The target is NADH:ubiquinone oxidoreductase from Thiomicrospira, possibly a single domain of it, and the binder is a nanobody. The site spans strands, a little helix and several loops. All structures, and whether each change strengthens or weakens binding, are computed predictions that no measurement has confirmed.

Target sequence: MKQHLTPTAEQRLFPNFNQTPGEQAWYFVSDQVMGGVSHGEVHTYAEQGQIQTCLQGQVSLENNGGFIQMQWVLDRGVDLSQFNGFYVDWRGQTPALALHLKTDQLMRPWQSYRYETQVSAQWQRQYIAFTDFAPYRTDAPLDLAHVRRLAVIALGEAGPVQVCVREMGLYRS

Starting nanobody: QVQLVESGGGLVQAGGSLRLSCAASGFTVSDNIMYWYRQAPGKEREWVAAIGAYSSTTEYADSVKGRFTISRDNAKNTVYLQMNSLKPEDTAVYYCYVELYGEYWGQGTQVTVSA

The two are predicted to dock like this:
Amino acid sequence: MKQHLTPTAEQRLFPNFNQTPGEQAWYFVSDQVMGGVSHGEVHTYAEQGQIQTCLQGQVSLENNGGFIQMQWVLDRGVDLSQFNGFYVDWRGQTPALALHLKTDQLMRPWQSYRYETQVSAQWQRQYIAFTDFAPYRTDAPLDLAHVRRLAVIALGEAGPVQVCVREMGLYRS
Amino acid sequence: QVQLVESGGGLVQAGGSLRLSCAASGFTVSDNIMYWYRQAPGKEREWVAAIGAYSSTTEYADSVKGRFTISRDNAKNTVYLQMNSLKPEDTAVYYCYVELYGEYWGQGTQVTVSA
């Protein structure tokens, strides 16, 4: 059972009210890059006075597929070693959910660092330490100066997906 | 506007060689990991090779290792795939790929290897 976390600092990445329009957006990726047939989309909209971005669609395991995701591209100058992890304020319904990290040192498309989790219908803020991400198909240690992508991903279980994020960023304890 | 244009495909006999090119525009090739994928008829698209950002580091699928070489020419903003010792099972459409703020694929170039 995780203890209650009270961070001393947070740095918000999403929403970014200071960004140039069209930059720093979540973007959709599916198993179609590998020949899968899952489909979906990413929408940003306002609900109840707040901006949120939702990943929604359908995961199919056919054709060795099995995921849809939305990715956030981290600026090259961000060194995550100043922080303890990510926070994500999110809700939704999905059979499976994970966060994946990729560095510019991972050269094979299936390699990542992964944290499996779940969401409920209620908005909740989760704090996920970098040390809780486990390597997948790589012996390289997670290099926090080289993380370039964070993915919210529905992986490995077929079915309908809706996952909405209203805030995401970095925290220090 | 991001664009990837492959060329250099064709028909070749088993044991032969081909060199594919991927001319890129709208972004800098050396700033990104660049990939080659291929798709044979009736099969899933599969990863073939990658070349790293800001480096000469390369990786290959086991099925092509030792026969294929990925490289780039930063002055021409172009990625290459040198394919040697070609086999009939290398017959596929070959695609250049980069992941920027989205998925960007070329239109592909056909490679056909006859027995």
């Amino acid at each position: 059972m995780k203890q209650h976390l009270t961070p001393t600092a947070e740095q918000r990445l999403f929403p970014n009210f200071n960004q140039t329009p069209g930059e720093q957006a979540w973007y959709f990726v599916s198993d179609q890059v590998m020949g899968g047939v899952s489909h979906g989309e990413v929408h940003t909209y306002a609900e109840q006075g707040q901006i949120q971005t939702c990943l929604q669609g359908q995961v199919s395991l056919e054709n060795n597929g099995g995921f849809i995701q939305m990715q956030w591209v981290l600026d090259r100058g961000v060194d995550l070693s100043q922080f303890n992890g990510f926070y994500v304020d999110w809700r939704g319904q999905t059979p499976a959910l994970a966060l994946h990290l990729k560095t510019d040192q991972l050269m094979r498309p299936w390699q990542s660092y992964r944290y499996e989790t779940q969401v409920s219908a209620q908005w909740q803020r989760q704090y996920i330490a970098f040390t809780d991400f486990a390597p997948y198909r790589t012996d390289a240690p997670l290099d926090l100066a080289h993380v370039r992508r964070l993915a919210v991903i529905a992986l490995g279980e077929a079915g309908p997906v809706q996952v909405c994020v209203r805030e995401m960023g970095l925290y220090r304890s | 506007q991001v664009q990837l244009v492959e060329s250099g495909g064709g028909l070749v006999q088993a044991g032969g060689s081909l060199r594919l090119s991927c001319a890129a525009s709208g972004f800098t090739v050396s700033d990104n990991i660049m990939y080659w994928y291929r798709q044979a008829p009736g099969k899933e698209r599969e990863w073939v090779a990658a070349i790293g950002a800001y480096s000469s580091t390369t990786e290959y699928a086991d099925s092509v290792k030792g026969r294929f070489t990925i490289s780039r020419d930063n002055a021409k903003n172009t990625v290459y795939l040198q394919m040697n010792s070609l086999k009939p099972e290398d017959t596929a459409v070959y695609y250049c790929y980069v992941e920027l703020y989205g998925e960007y694929w070329g239109q592909g170039t056909q490679v056909t290897v006859s027995a």

Numbering runs sequentially along each chain, without an antibody scheme. The nanobody's CDR2 and framework meet a target loop bearing Met107, Arg108, Pro109 and Trp110. CDR3 lies against target Val29, Val33, Gln71, Val73 and Arg149.

The first variant puts histidine in place of Glu59 and arginine in place of Leu100. Glu59 rests on target Met107 and forms a salt bridge with Arg108, while Leu100 makes a backbone hydrogen bond to target Arg149. Predicted affinity decreases sharply. No reliable pose emerges, perhaps because the binder becomes more positive beside two target arginines.

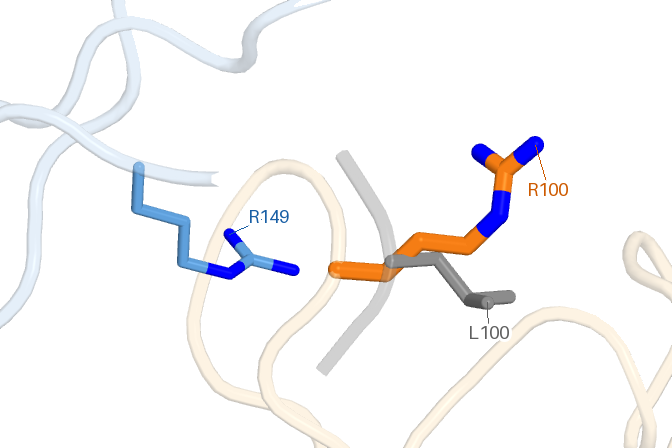
Arginine (orange, new) in place of Leu100 (gray, old), with target Arg149 (blue). In every panel, a dashed line is a polar contact in that particular model; the discussion ignores those that don't recur across predictions.

Next come histidine in place of Ile33, proline in place of both Ala50 and Leu100, and glycine in place of Glu103. On the target, Ile33 touches Asp104 and Met107, Ala50 touches Met107, Leu100 bonds to Arg149, and Glu103 lies against Val29 and Val33. The set is predicted to be very damaging. The binder cannot be placed with confidence; two prolines, which restrict the backbone and lack an amide hydrogen, may distort it.

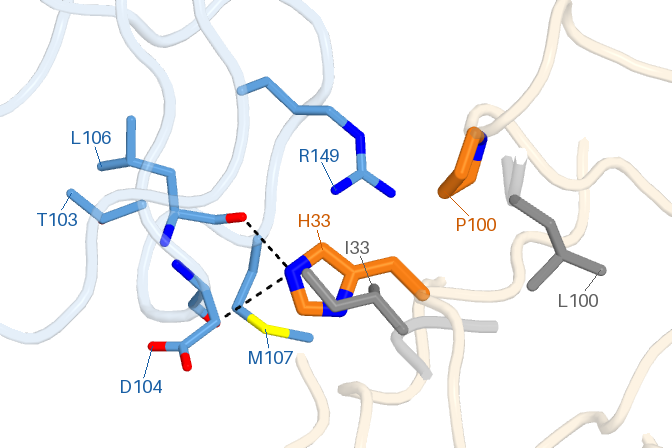
Histidine in place of Ile33 and proline in place of Leu100, with target Asp104, Met107 and Arg149.

Glycine in place of Tyr35, which grazes target Met107, is paired with isoleucine in place of Glu59, the partner of target Arg108. The pair is computed to be strongly unfavorable, with no dependable pose. Isoleucine cannot form the salt bridge, and removing a tyrosine ring may leave a gap.

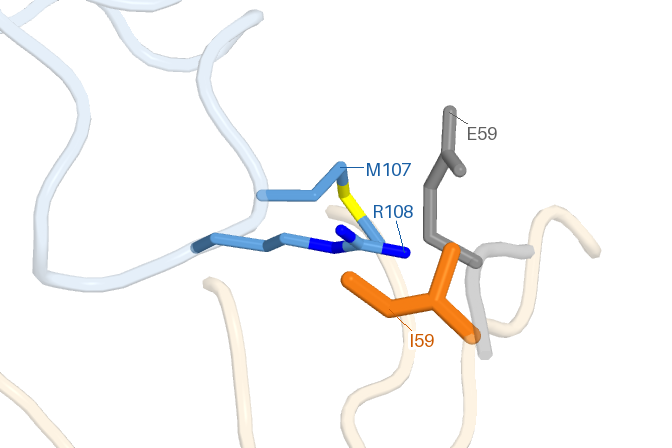
Isoleucine in place of Glu59, with target Met107 and Arg108.

Another variant has phenylalanine in place of Asp31, tryptophan in place of Ala50, histidine in place of Tyr54 and proline in place of Thr58. Tyr54 packs and hydrogen-bonds with target Arg76, which Asp31 brushes; Ala50 and, faintly, Thr58 touch target Met107. Predicted affinity decreases greatly. The pose is uncertain, though crowding by tryptophan and strain from proline are plausible causes.

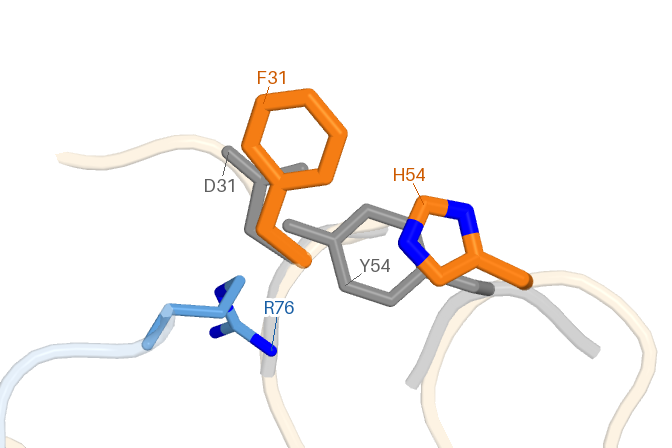
Histidine in place of Tyr54 and phenylalanine in place of Asp31, overlaid on the earlier pose with target Arg76.

Now consider arginine in place of Asp31, isoleucine in place of Gly52, leucine in place of Tyr97 and aspartate in place of Glu99. The first three originals skim target Arg76, Met107 and Val33, respectively, and Glu99 hydrogen-bonds to target Gln71 and, through backbone, Arg149. This is predicted to be severely damaging. Without a trustworthy pose, repulsion between the new arginine and target Arg76 is only a guess.

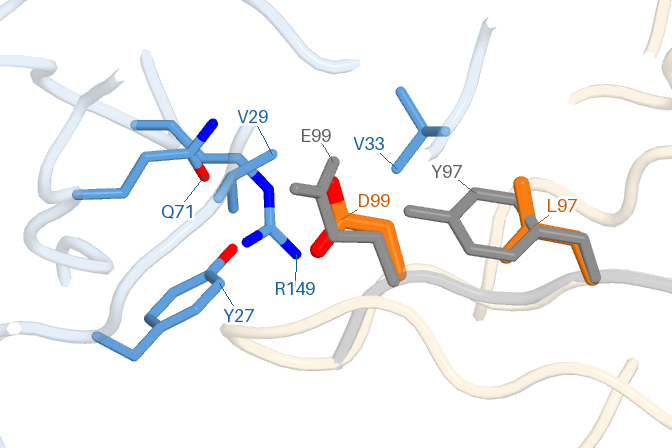
Aspartate in place of Glu99 and leucine in place of Tyr97, overlaid on the earlier pose with target Val33, Gln71 and Arg149.

Still from the starting design, arginine goes in place of Thr57, which scarcely reaches target Met107, and glutamine in place of Glu99, the partner of target Gln71 and Arg149. Predicted affinity increases, and this becomes the running best. Arg57 hydrogen-bonds to the backbone of target Gln105 and lies against Met107. Gln99 loses the Gln71 bond but keeps the backbone bond and adds packing against Arg149, while Glu103 leaves target Val33. Arginine's long reach probably helps, although neither mutation is tested alone.

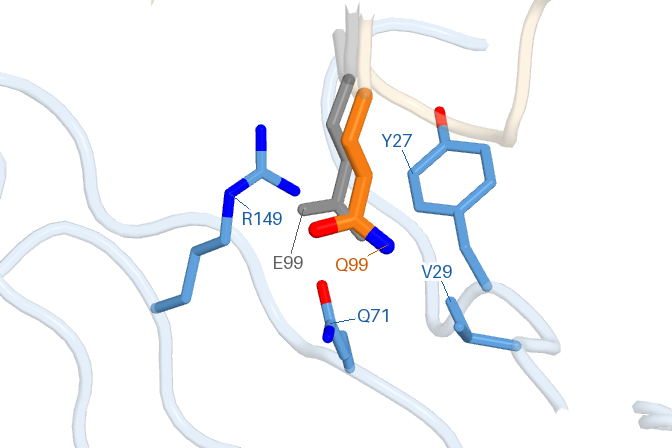
Glutamine in place of Glu99, with target Tyr27, Gln71 and Arg149.

On this background, threonine returns in place of Arg57, which holds target Gln105 and Met107, and histidine goes in place of Tyr101, which now contacts target Gln24, Tyr27 and Val73. The variant is computed to be unfavorable. Thr57 only grazes Met107, and His101 retains just Val73, so lost contact at either position could be responsible.

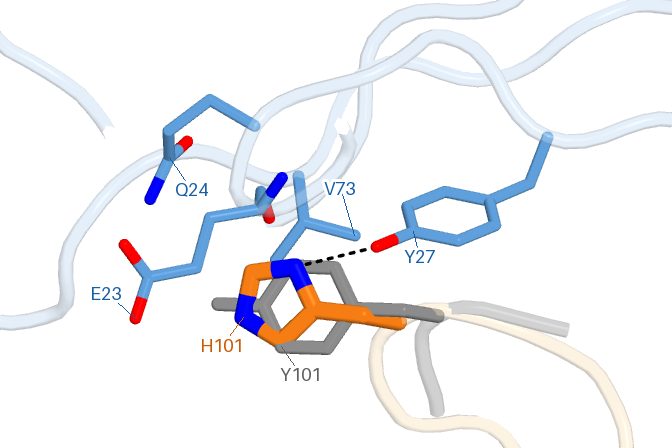
Histidine in place of Tyr101, with target Gln24, Tyr27 and Val73.

The next variant carries alanine in place of Gly52, valine in place of Tyr54, aspartate in place of Glu59 and methionine in place of Tyr97. On the target, Gly52 skims Met107, Tyr54 holds Arg76, Glu59 meets Met107 and Arg108, and Tyr97 skims Val33. Predicted affinity decreases steeply. Ala52 gains packing on Met107 and Asp59 keeps the salt bridge, but Val54 and Met97 have no stable contact. Framework Glu44 and Trp105 also lose their packing on target Asn63 and Val33. Releasing Arg76 likely contributes.

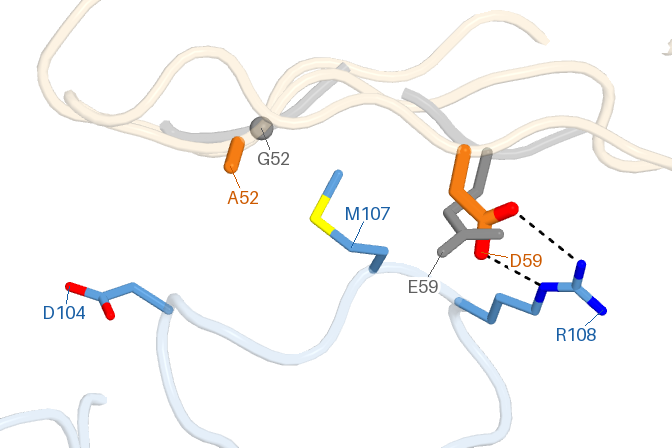
Aspartate in place of Glu59 and alanine in place of Gly52, with target Met107 and Arg108.

Leucine in place of Arg57 and phenylalanine in place of Tyr101 revisit the residues facing target Gln105 and Met107, and target Gln24, Tyr27 and Val73. The pair is predicted to be damaging. Leu57 loses the hydrogen bond and most of the packing. Phe101 loses Tyr27, which now bonds to binder Gln99. Purely nonpolar replacements seem insufficient at one or both positions.

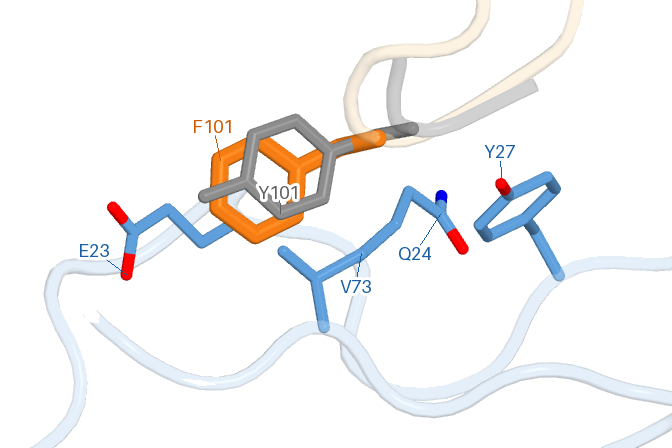
Phenylalanine in place of Tyr101, with target Gln24, Tyr27 and Val73.

Leucine in place of Tyr97, at the edge of target Val33, accompanies glutamate in place of Tyr101, whose ring meets target Gln24, Tyr27 and Val73. The result is computed to be highly unfavorable. Leu97 has no lasting contact, and Glu101 keeps only Tyr27. A carboxylate probably suits the nonpolar Val73 poorly, but every variant replacing Tyr97 also fares badly.

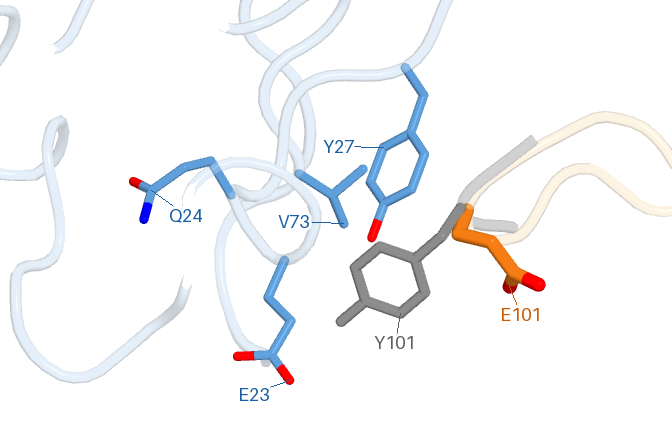
Glutamate in place of Tyr101, with target Gln24, Tyr27 and Val73.

Glutamate then returns in place of Gln99, which leans on target Arg149, with tyrosine in place of Glu103, which touches target Val29. Predicted affinity decreases. Tyr103 reaches both Val29 and Val33, but Glu99 keeps only its backbone bond, and Glu44 slips off target Asn63. This hints that glutamine fits position 99 better, despite the nearby positive charge, though tyrosine's bulk may also cost something.

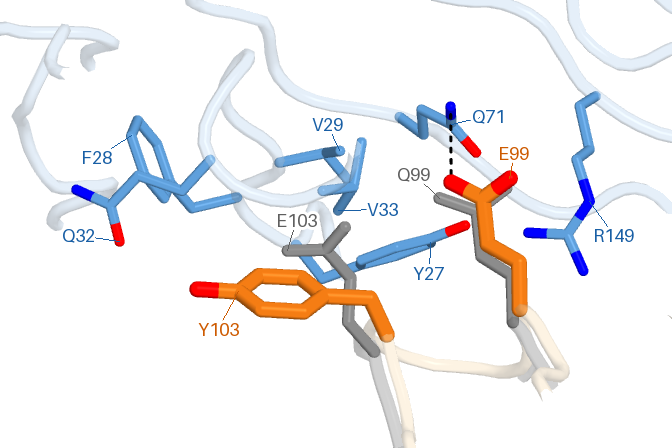
Tyrosine in place of Glu103 and glutamate in place of Gln99, with target Val29, Val33 and Arg149.

Take next glutamate in place of Asp31, serine in place of Ala53, threonine in place of Ser55 and valine in place of Glu103. Asp31 brushes target Arg76, Glu103 rests on target Val29, and the other two lack stable contacts. The set is predicted to be advantageous, and all four mutations enter the running best. Val103 keeps Val29, Ser53 grazes target Arg76 and Asp104, and Glu31 and Thr55 stay free. Gln99 trades packing on target Arg149 for a hydrogen bond to Tyr27. Removing a charge beside nonpolar Val29 is a plausible reason, though not an isolated one.

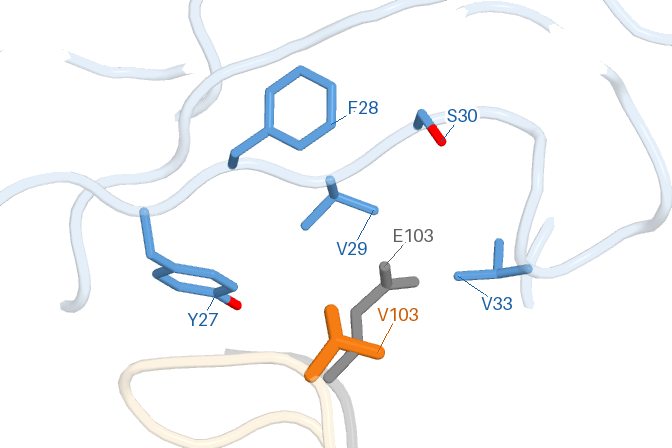
Valine in place of Glu103, with target Tyr27, Val29 and Val33.

From there, isoleucine goes in place of Gly52, arginine in place of Ser53, aspartate in place of Tyr54 and tryptophan in place of Leu100. On the target, Gly52 skims Met107, Ser53 skims Arg76 and Asp104, Tyr54 lies on Arg76, and Leu100 bonds to Arg149. Predicted affinity decreases drastically, and no credible pose remains. Three bulkier side chains may crowd the interface while the tyrosine's packing is lost.

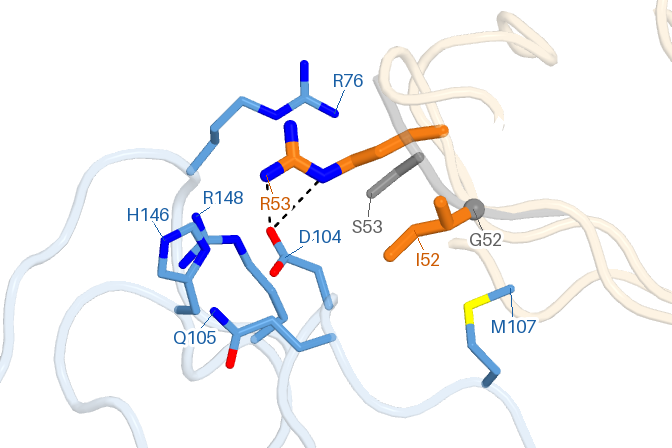
Arginine in place of Ser53 and isoleucine in place of Gly52, with target Arg76, Asp104 and Met107.

Tyrosine in place of Asn32 and aspartate in place of Ser56 alter two residues without stable target contacts. They are predicted to be tolerated, leaving the running best unchanged. Tyr32 merely brushes target Arg149 and Asp56 finds no partner, which likely explains the even result.

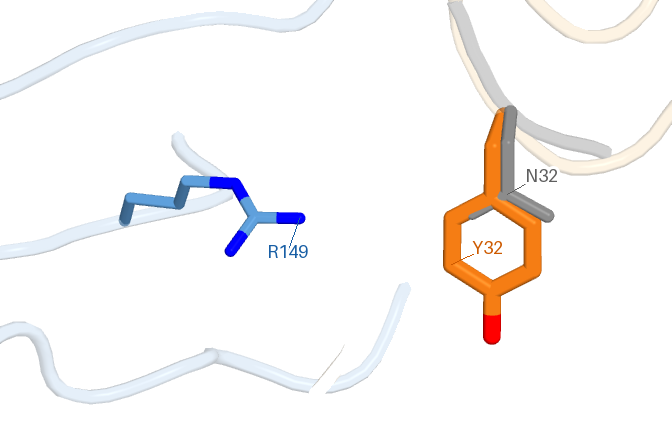
Tyrosine in place of Asn32, with target Arg149.

Another variant combines tyrosine in place of Ser30, aspartate in place of Ser56, lysine in place of Arg57 and leucine in place of Val103. Neither serine has a steady partner; Arg57 holds target Gln105 and Met107, and Val103 touches target Val29. It is computed to be unfavorable. Tyr30 and Asp56 remain free and Leu103 keeps Val29, while Lys57 retains Met107 but loses the hydrogen bond. That loss suggests arginine offers more than positive charge.

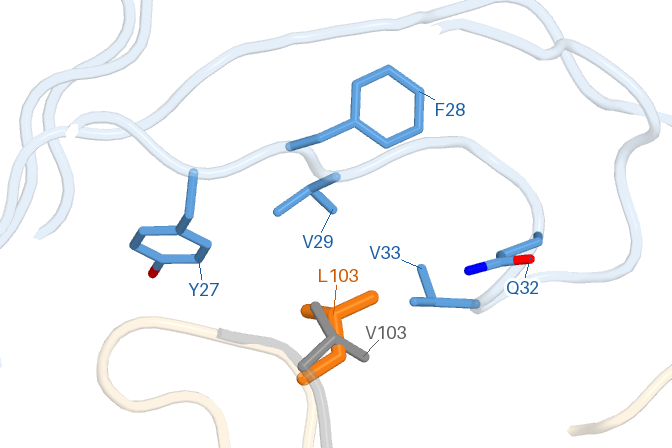
Leucine in place of Val103, with target Val29 and Val33.

Phenylalanine in place of Leu100, backbone-bonded to target Arg149, comes with arginine in place of Gly102, which grazes target Tyr27. The pair is predicted to be damaging. Arg102 packs against Tyr27 and Gln99 gains contacts, but Phe100 loses the backbone bond. Either larger residue may shift CDR3.

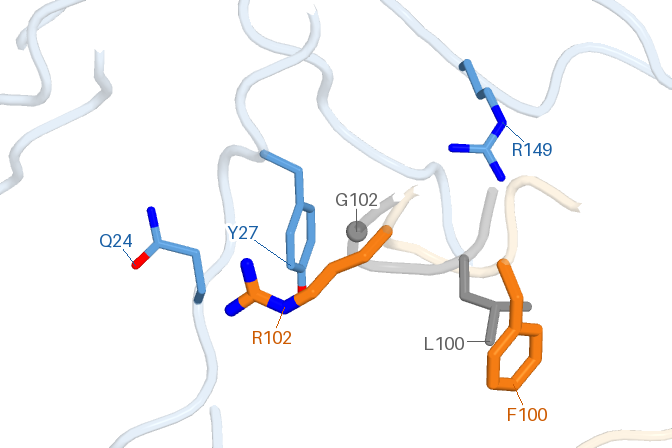
Phenylalanine in place of Leu100 and arginine in place of Gly102, with target Tyr27 and Arg149.

The best design overall carries Glu31, Ser53, Thr55, Arg57, Gln99 and Val103. Its interface is confidently modelled, and its predicted binding is far better than the starting nanobody's.

Final sequence: QVQLVESGGGLVQAGGSLRLSCAASGFTVSENIMYWYRQAPGKEREWVAAIGSYTSRTEYADSVKGRFTISRDNAKNTVYLQMNSLKPEDTAVYYCYVQLYGVYWGQGTQVTVSA

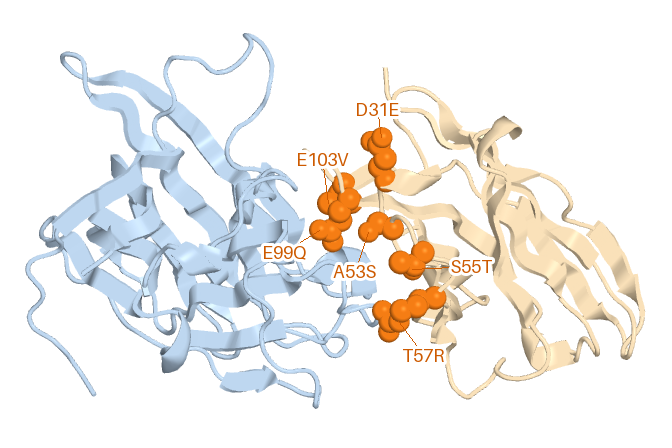
The final complex, target pale blue and binder pale orange, with side chains that differ from the start as orange spheres.

The predictions favor a binder that grips the target loop from Gln105 to Trp110, using arginine at 57 for a hydrogen bond and packing, an acid at 59 for target Arg108, and framework Trp47 and Tyr60. They favor tyrosine at 54 against target Arg76. In CDR3, they favor glutamine at 99 and leucine at 100, with backbone bonds to target Arg149, tyrosine at 101 on target Val73, and a compact nonpolar valine at 103 on target Val29. Binder Ile33, Glu44 and Trp105 add further packing. Because mutations always come in groups, these preferences are inferences. With that caution, the predictions argue against prolines or added bulk at positions 50, 52 and 100, replacing Tyr54, Tyr97 or Tyr101, and giving up the hydrogen bond at 57 or the salt bridge at 59.